Researcher: The target is the molybdopterin synthase sulfur carrier subunit from a Chloroflexota bacterium.

Target sequence: MPTIRIPTPLRPFTGGATEVAIAGTTVAEAMRDLTAQHPQLQQHLYGSDGELRAFVNIFLDSEDVRHLQGTATPLPASARLRIVPSVAGGTKMQTSSVHRKAPAALQSGATQSPNNSTKIAP

Starting minibinder: QTLEEIKKKALKRIEKYDKEGKEYSFYMTLRDKKTGKELGFWAGYNKKENYEDPDYRAFILSKKEIKELFEKLIKKVKEGKIEFLEFNEIVN

In silico complex, binder last:
Amino acid sequence: MPTIRIPTPLRPFTGGATEVAIAGTTVAEAMRDLTAQHPQLQQHLYGSDGELRAFVNIFLDSEDVRHLQGTATPLPASARLRIVPSVAGGTKMQTSSVHRKAPAALQSGATQSPNNSTKIAP
Amino acid sequence: QTLEEIKKKALKRIEKYDKEGKEYSFYMTLRDKKTGKELGFWAGYNKKENYEDPDYRAFILSKKEIKELFEKLIKKVKEGKIEFLEFNEIVN
Repeated sequence: MPTIRIPTPLRPFTGGATEVAIAGTTVAEAMRDLTAQHPQLQQHLYGSDGELRAFVNIFLDSEDVRHLQGTATPLPASARLRIVPSVAGGTKMQTSSVHRKAPAALQSGATQSPNNSTKIAP
Repeated sequence: QTLEEIKKKALKRIEKYDKEGKEYSFYMTLRDKKTGKELGFWAGYNKKENYEDPDYRAFILSKKEIKELFEKLIKKVKEGKIEFLEFNEIVN
């Protein structure tokens, strides 16, 4: 059964659960099952147009599904999804995060980190 | 409500929750007025580095960084470059 990992800021809306078991054969179905289980997530994941918010990313393993088939991406039976907040949009929303180090060396998906952009380059 | 009012509230809440040992986070949605596209980000304040959740750690900002972020956004709104749409806060 697929699972989805909930990022820290959303955990009050899943009763503190860090992972939720979800049903569905696509990312779209899994996300709708997640919000059916935890309705308070709806407003934080979806905009008023009914689409996922631009700053809400879904990863299947190490791949952002937007680089796959989007929400139509098929899910293996043991898929591990993650909701990853990000900065999004056409104009860069620069923050003062250029001096931050990513803590990804410990548990953020093995040694491969092709988009380990949590480490902000100068 | 305006971004200036939101900034004042957010900075007061950061001071309060810092003393209480609670995590504080928020997200905003904005619109780029040139392209019409939605922009957005999440940010949080926590004295501790959040190694428990590597997917969120990049968005933990200092008090100074959050103040500078609001000042930058307020300036861009006044310059007509972005439009403020939505602010939501989360306390944990």

Modeller: Every structure and outcome here is computed, not measured in an assay.

Researcher: Binder strand residue Leu39 grazes target Gly89 and Thr91, while loop residue Val91 has no steady contact. Is p.Leu39Ile with p.Val91Gln worth synthesizing for tighter binding?

Modeller: Probably not; predicted binding looks unchanged. The binder shifts and Ile39 rests against target Met93, while Gln91 finds no partner. The starting design remains the current lead.

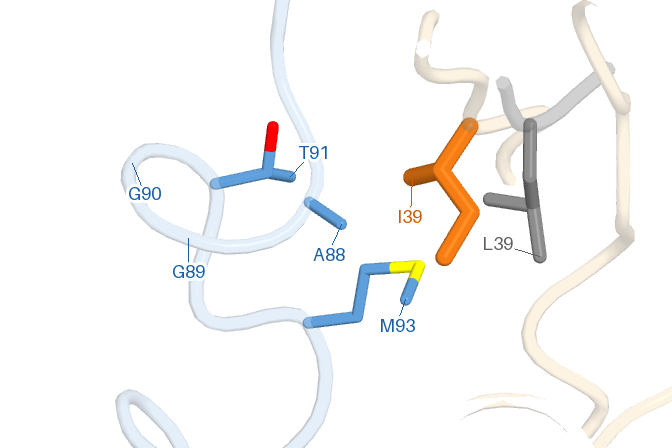
Binder p.Leu39Ile near target Ala88 to Thr91 and Met93, with the old side chain gray, the new orange and the target blue. Dashes in these pictures mark polar contacts in a single prediction; only those that persist from model to model count as bonds in the text.

Researcher: Next is p.Leu39Lys with p.Asn50Leu, replacing that grazing leucine and a loop residue with no lasting contact. Before I order it, does it hurt binding?

Modeller: No, it is predicted to be essentially neutral, and the lead stays. Neither new residue engages the target. Binder Asp55 loses target Arg82 and Val84, surprisingly at no clear cost.

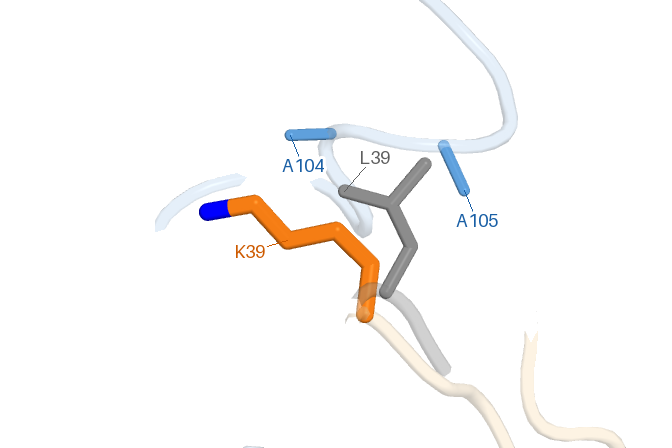
Binder p.Leu39Lys near target Ala104 and Ala105, with the old binder overlaid on the new pose.

Researcher: If p.Val91Gln were made alone, at that uninvolved loop position, would binding suffer?

Modeller: No, predicted binding improves, making this the current lead. Gln91 only brushes target Pro12, but the binder resettles and its Trp42 hydrogen-bonds to the target's Phe55 backbone. The benefit may be indirect, and it does not show alongside p.Leu39Ile.

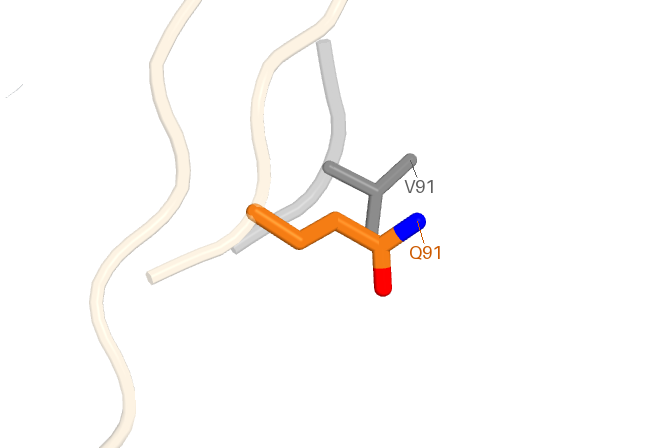
Binder p.Val91Gln, with no target residue close enough to draw.

Researcher: Binder strand residue Gly40 shares a backbone hydrogen bond with target Ala88, and terminal Asn92 lies against target Pro12. Is p.Gly40Ile with p.Asn92Leu an upgrade?

Modeller: No, a large predicted downgrade. Ile40 meets target Phe55 and Ala88, and Leu92 covers target Thr8, Pro9 and Pro12. However, the Ala88 bond disappears, and binder Phe41 and Trp42 lose contacts. A branched side chain may crowd this strand out of place, though either mutation could be responsible.

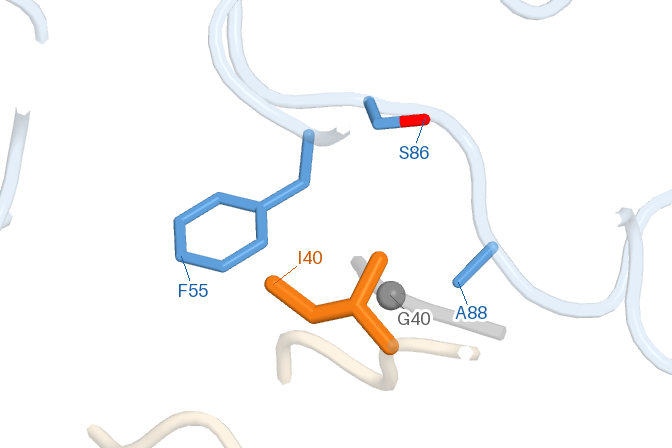
Binder p.Gly40Ile beside target Phe55, Ser86 and Ala88.

Researcher: In the binder's loops, Asn50 is free, Tyr56 touches target Thr8 and Pro9, and Gln91 brushes target Pro12. How would you classify the effect of p.Asn50Phe, p.Tyr56Val and p.Gln91Leu?

Modeller: Predicted binding decreases. Phe50 reaches target Pro9 and Arg100, but Val56 keeps only Pro9, and binder Phe59 leaves target Pro85 and Ser86. Valine may be too small to replace the ring.

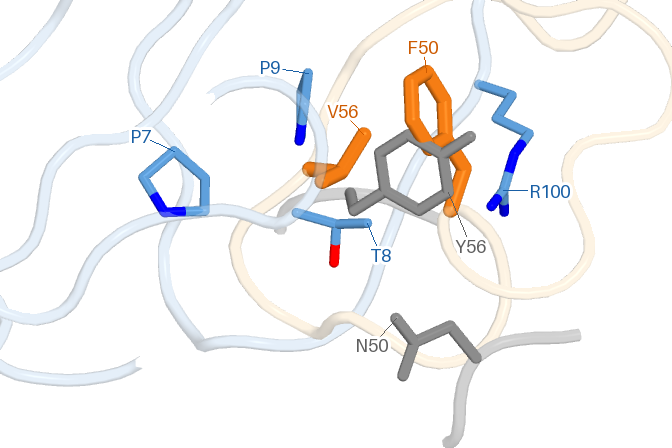
Binder p.Tyr56Val and p.Asn50Phe with target Pro7, Thr8, Pro9 and Arg100.

Researcher: Neither binder Asn50 nor strand residue Asn88 steadily touches the target. Is p.Asn50Gly with p.Asn88Asp worth making?

Modeller: No, it is predicted to bind far worse, and no reliable complex emerges. The old contacts offer no explanation.

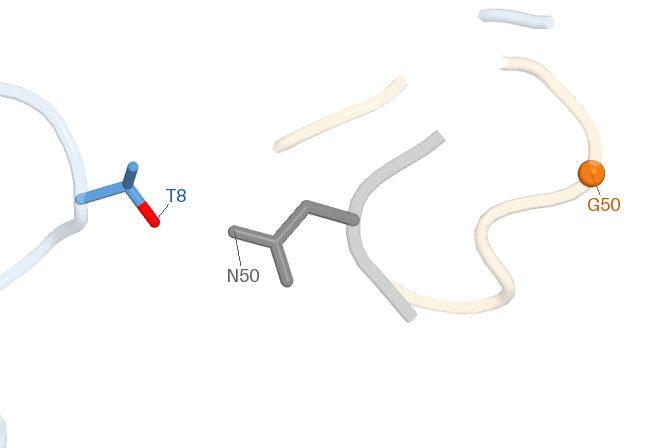
Binder p.Asn50Gly near target Thr8, with the variant overlaid on the earlier pose.

Researcher: Binder Ile60 in a loop, Glu68 in a helix and Ile82 in a strand all lack steady target contacts. Would ordering p.Ile60Val, p.Glu68Tyr and p.Ile82Gln together hurt binding?

Modeller: Yes, predicted binding suffers. Only Gln82 even grazes the target, at Ala105, while binder Gly40 and Trp42 lose their hydrogen bonds to the target backbone. The cause is probably indirect.

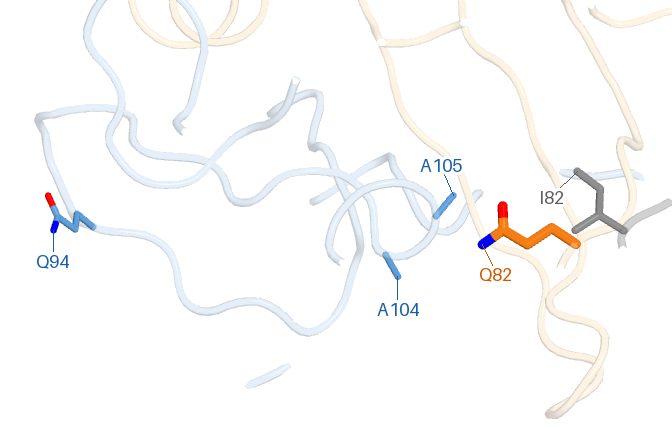
Binder p.Ile82Gln near target Gln94, Ala104 and Ala105.

Researcher: On the binder's strands, Asp32 skims target Thr91 and Glu38 skims target Ala88 and Gly89; loop residue Leu61 is free. With p.Asp32Thr, p.Glu38Gln and p.Leu61Val, would binding suffer?

Modeller: Yes, it is expected to. The new contacts are faint: Gln38 with target Ala54 and Val61 with target Leu106. Binder Trp42, Phe59 and Ile90 each give up an interaction, which may matter more.

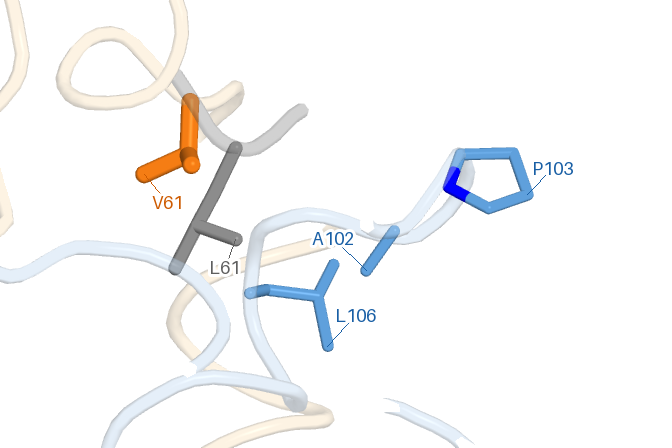
Binder p.Leu61Val near target Ala102, Pro103 and Leu106.

Researcher: Binder strand residue Glu86 forms a salt bridge with target Arg53. In the loops, Glu52 grazes target Arg5 and Leu61 is free. Is combining p.Glu52Asp, p.Leu61Ser and p.Glu86Arg an upgrade?

Modeller: No, a large predicted downgrade, with the binder docking differently. Arg86 puts a positive charge beside target Arg53. That repulsion is the likeliest cause, although it is not isolated.

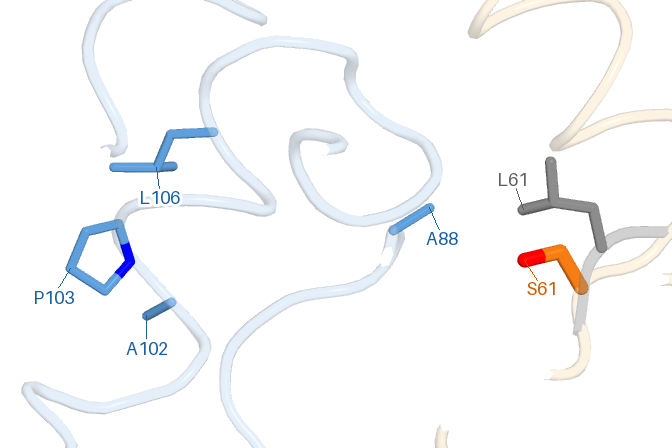
Binder p.Leu61Ser near target Ala88, Ala102, Pro103 and Leu106.

Researcher: Binder loop residue Glu23 brushes target Thr8, Leu39 now lies against target Gly89, and loop residue Phe59 covers target Pro85 and Ser86. How do you classify p.Glu23Tyr, p.Leu39Ile and p.Phe59Asn?

Modeller: Predicted binding increases, and all three enter the current lead. Tyr23 settles against target Thr8, Ile39 has no steady partner, and Asn59 hydrogen-bonds to the backbone of target Pro85 and Ser86. An amide plausibly suits those backbone groups, which a phenyl ring cannot satisfy. Binder Phe41 and Leu69 also gain target Ala88, while the Gly40 bond and Trp42's bond to target Phe55 go. No single mutation can take the credit.

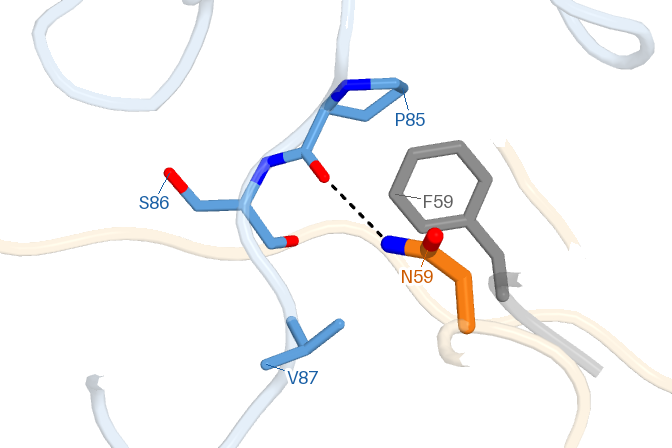
Binder p.Phe59Asn with target Pro85, Ser86 and Val87, the old binder overlaid on the new pose.

Researcher: Binder Gly40 now skims target Phe55 and Ser86, loop residue Lys47 is free, and Asn59 holds those backbone bonds. Is a candidate with p.Gly40Ile, p.Lys47Tyr and p.Asn59Met worth synthesizing?

Modeller: No, predicted binding is much worse, with no dependable placement. Methionine cannot reproduce the amide's hydrogen bonds, and isoleucine may again crowd position 40.

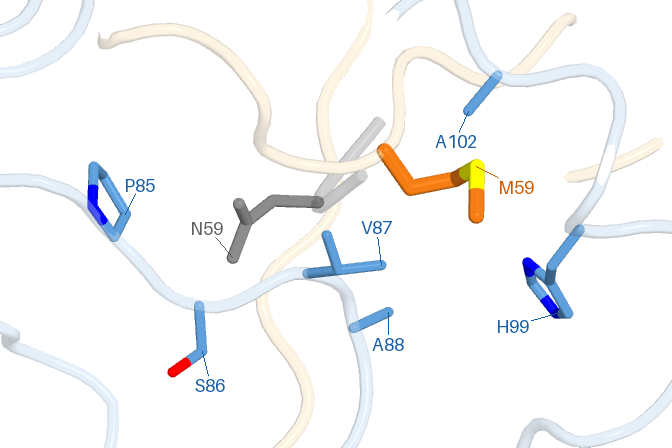
Binder p.Asn59Met near target Pro85 to Ala88, His99 and Ala102.

Researcher: Binder loop residue Asp55 forms salt bridges with target Arg5 and Arg82 and touches target Val84. Before p.Asp55Ala goes on the order sheet, does it hurt?

Modeller: Yes, predicted binding suffers badly. Ala55 merely grazes Val84, and new contacts with target Met93 do not compensate. This lone mutation suggests that the basic patch needs an acid, even though losing the Arg82 bridge is tolerated in an earlier candidate.

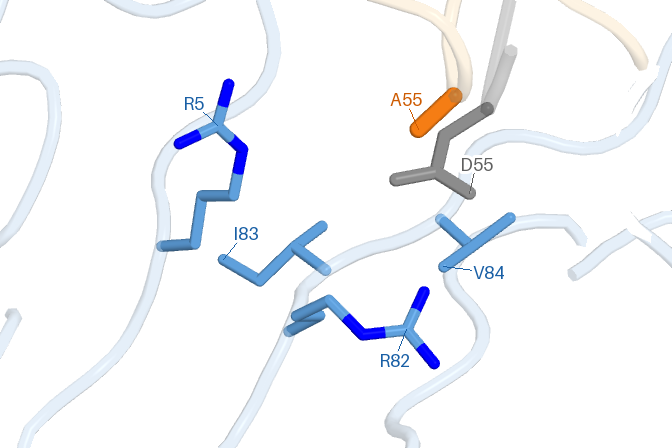
Binder p.Asp55Ala with target Arg5, Arg82, Ile83 and Val84.

Researcher: In that binder loop, Pro54 brushes target Arg5, and Tyr56 lies across target Thr8, Pro9 and Pro85. Would binding suffer with p.Pro54Phe and p.Tyr56Val?

Modeller: Yes, severely, by prediction. Phe54 finds no partner, and Val56 trades target Thr8 for Pro7 while keeping Pro9 and Pro85. Losing proline's rigidity or tyrosine's broad face could unsettle the loop.

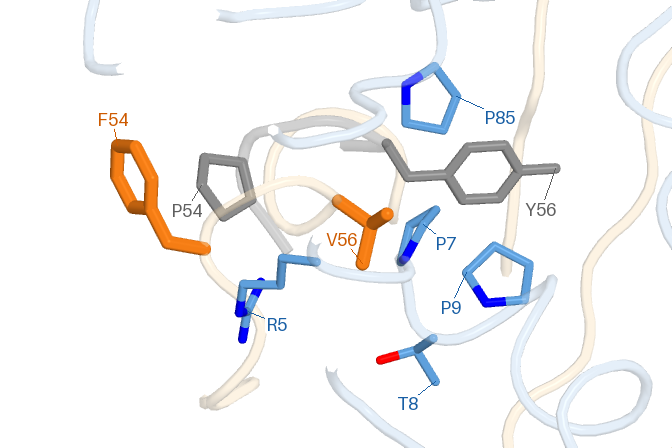
Binder p.Tyr56Val and p.Pro54Phe with target Arg5, Pro7, Thr8, Pro9 and Pro85.

Researcher: Binder strand residue Trp42 nestles among target Pro9, Leu10, Phe55 and Pro85, with a backbone bond to target Ser86. Gly40 touches lightly, and loop residue Arg57 is free. Is p.Gly40Pro with p.Trp42Ala and p.Arg57Asn an upgrade?

Modeller: No, a steep predicted downgrade, without a credible complex. Alanine would leave that hydrophobic site unfilled, and proline could distort the strand.

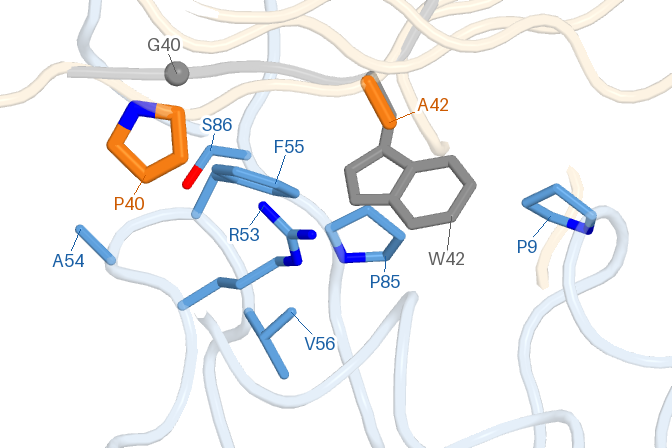
Binder p.Trp42Ala and p.Gly40Pro overlaid on the earlier pose, near target Pro9, Arg53 to Val56, Pro85 and Ser86.

Researcher: Binder Glu52 is now free, Asn59 bonds to the target backbone, and Glu86 pairs with target Arg53. What is your classification for p.Glu52His, p.Asn59Asp and p.Glu86Lys?

Modeller: Predicted binding decreases sharply, and the binder's position is uncertain. Aspartate lacks asparagine's hydrogen-bond donor, and lysine would put positive charge by Arg53 again. Either could contribute.

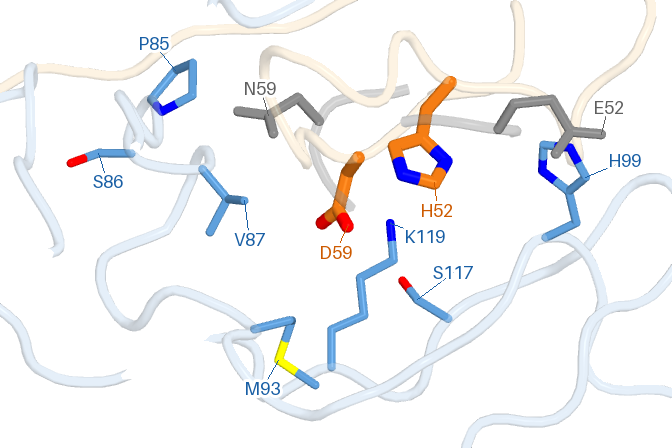
Binder p.Asn59Asp and p.Glu52His overlaid on the earlier pose, near target Pro85 to Val87, Met93, His99, Ser117 and Lys119.

Researcher: Binder strand residue Phe41 rests on target Val87 and Ala88. Is p.Phe41Asp worth making?

Modeller: No, it is predicted to bind far worse. Asp41 keeps Ala88 and hydrogen-bonds to the target's Gly89 backbone, but loses Val87, while binder Leu69 leaves Ala88. One polar bond apparently cannot pay for putting a charge on this nonpolar surface.

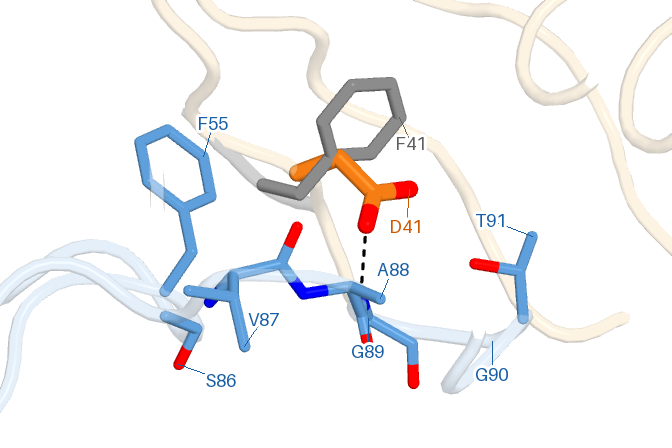
Binder p.Phe41Asp with target Phe55 and Ser86 to Thr91.

Researcher: Binder Trp42 fills the hydrophobic site, loop residue Asp53 hydrogen-bonds to target Thr8 and pairs with target Arg11, and Pro54 grazes target Arg5. Would p.Trp42Ala, p.Asp53Glu and p.Pro54Ser hurt my order?

Modeller: Yes, predicted binding falls greatly, with no trustworthy arrangement. Removing the ring is again a suspect, though the longer glutamate might also misalign the Thr8 bonds.

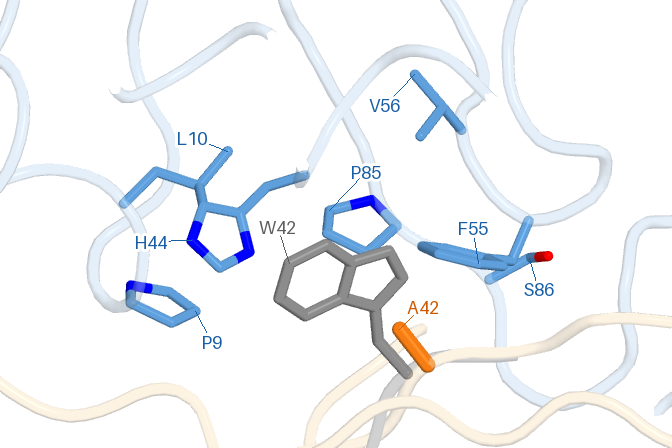
Binder p.Trp42Ala with target Pro9, Leu10, His44, Phe55, Val56, Pro85 and Ser86.

Researcher: Now p.Trp42His at that same site, with p.Ile60Tyr at an uninvolved loop position. Would binding suffer?

Modeller: No, predicted binding improves, and both join the current lead. His42 loses target Leu10 but keeps Pro9, Phe55, Pro85 and the Ser86 backbone bond. Tyr60 grazes target Thr8, which binder Tyr56 releases, and binder Tyr27 gains a hydrogen bond to the target's Gln43 backbone. A smaller ring seems sufficient, though either mutation could supply the gain.

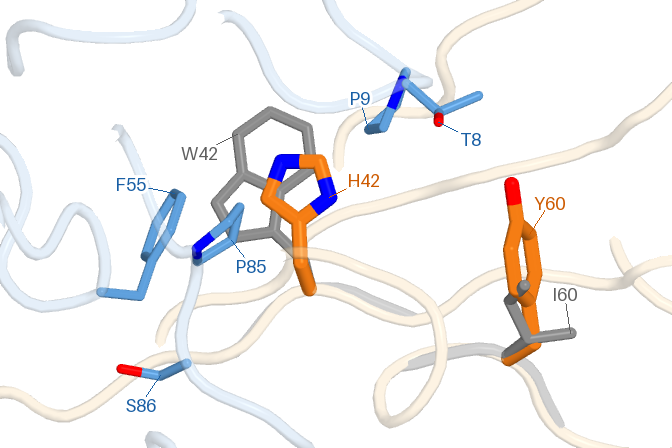
Binder p.Trp42His and p.Ile60Tyr with target Thr8, Pro9, Phe55, Pro85 and Ser86, the old binder overlaid on the new pose.

Researcher: Binder Gly40 lightly touches target Phe55, Ser86, Lys119 and Ile120. Is p.Gly40Pro alone an upgrade?

Modeller: No, a large predicted downgrade, and no convincing complex forms. Proline adds bulk, restricts the backbone and removes its hydrogen-bond donor. Together with the isoleucine candidates, this suggests a tight spot suited to glycine.

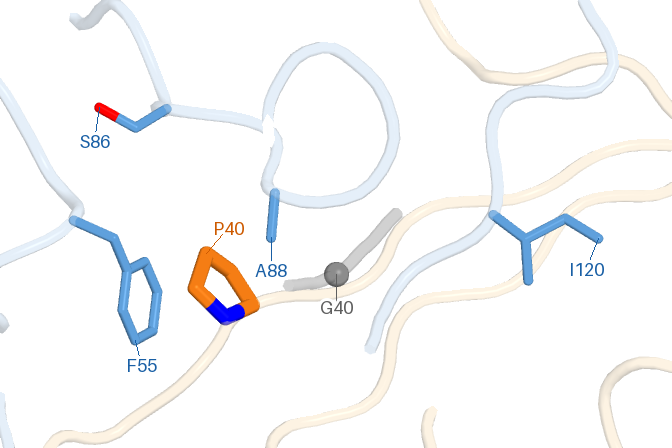
Binder p.Gly40Pro near target Phe55, Ser86, Ala88 and Ile120.

Researcher: Which design comes out best overall?

Modeller: The one carrying p.Glu23Tyr, p.Leu39Ile, p.Trp42His, p.Phe59Asn, p.Ile60Tyr and p.Val91Gln. It is predicted to bind far better than the start, with a confidently modelled interface.

Final sequence: QTLEEIKKKALKRIEKYDKEGKYYSFYMTLRDKKTGKEIGFHAGYNKKENYEDPDYRANYLSKKEIKELFEKLIKKVKEGKIEFLEFNEIQN

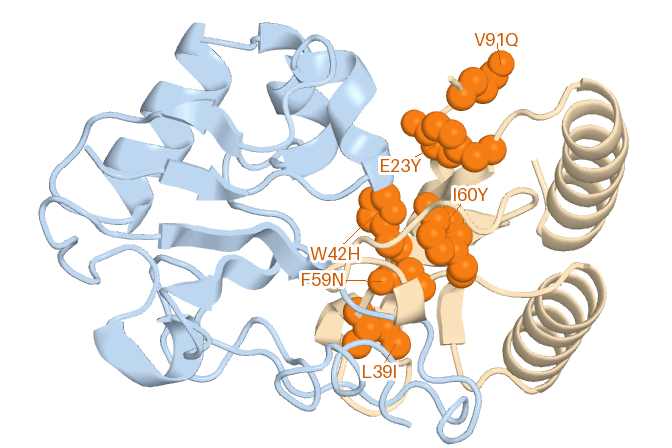
The final complex, with the target pale blue, the binder pale orange and side chains that differ from the start as orange spheres.

Researcher: What does this target want from a binder?

Modeller: The predictions favor a ring at binder position 42 among target Pro9, Phe55 and Pro85, and a hydrophobic Phe41 over target Val87 and Ala88, with glycine kept at 40. Binder Tyr23 and Tyr56 add rings against target Pro9, Tyr27 lies along target His44 and Phe55, and Ile90 covers target Phe13.

Around that core, they favor acids facing the target's arginines: binder Asp53 at Arg11, Asp55 at Arg82 and Glu86 at Arg53. Binder Asn59 offers an amide to the backbone of target Pro85 and Ser86. Positions 40, 41 and 55 have the firmest evidence, since each is also changed alone.

The predictions argue against bulk or proline at binder position 40, an acid at 41 and loss of the acid at 55. From combined mutations, and so less surely, they also disfavor alanine at 42, valine at 56, methionine or aspartate at 59, and positive charge at 86.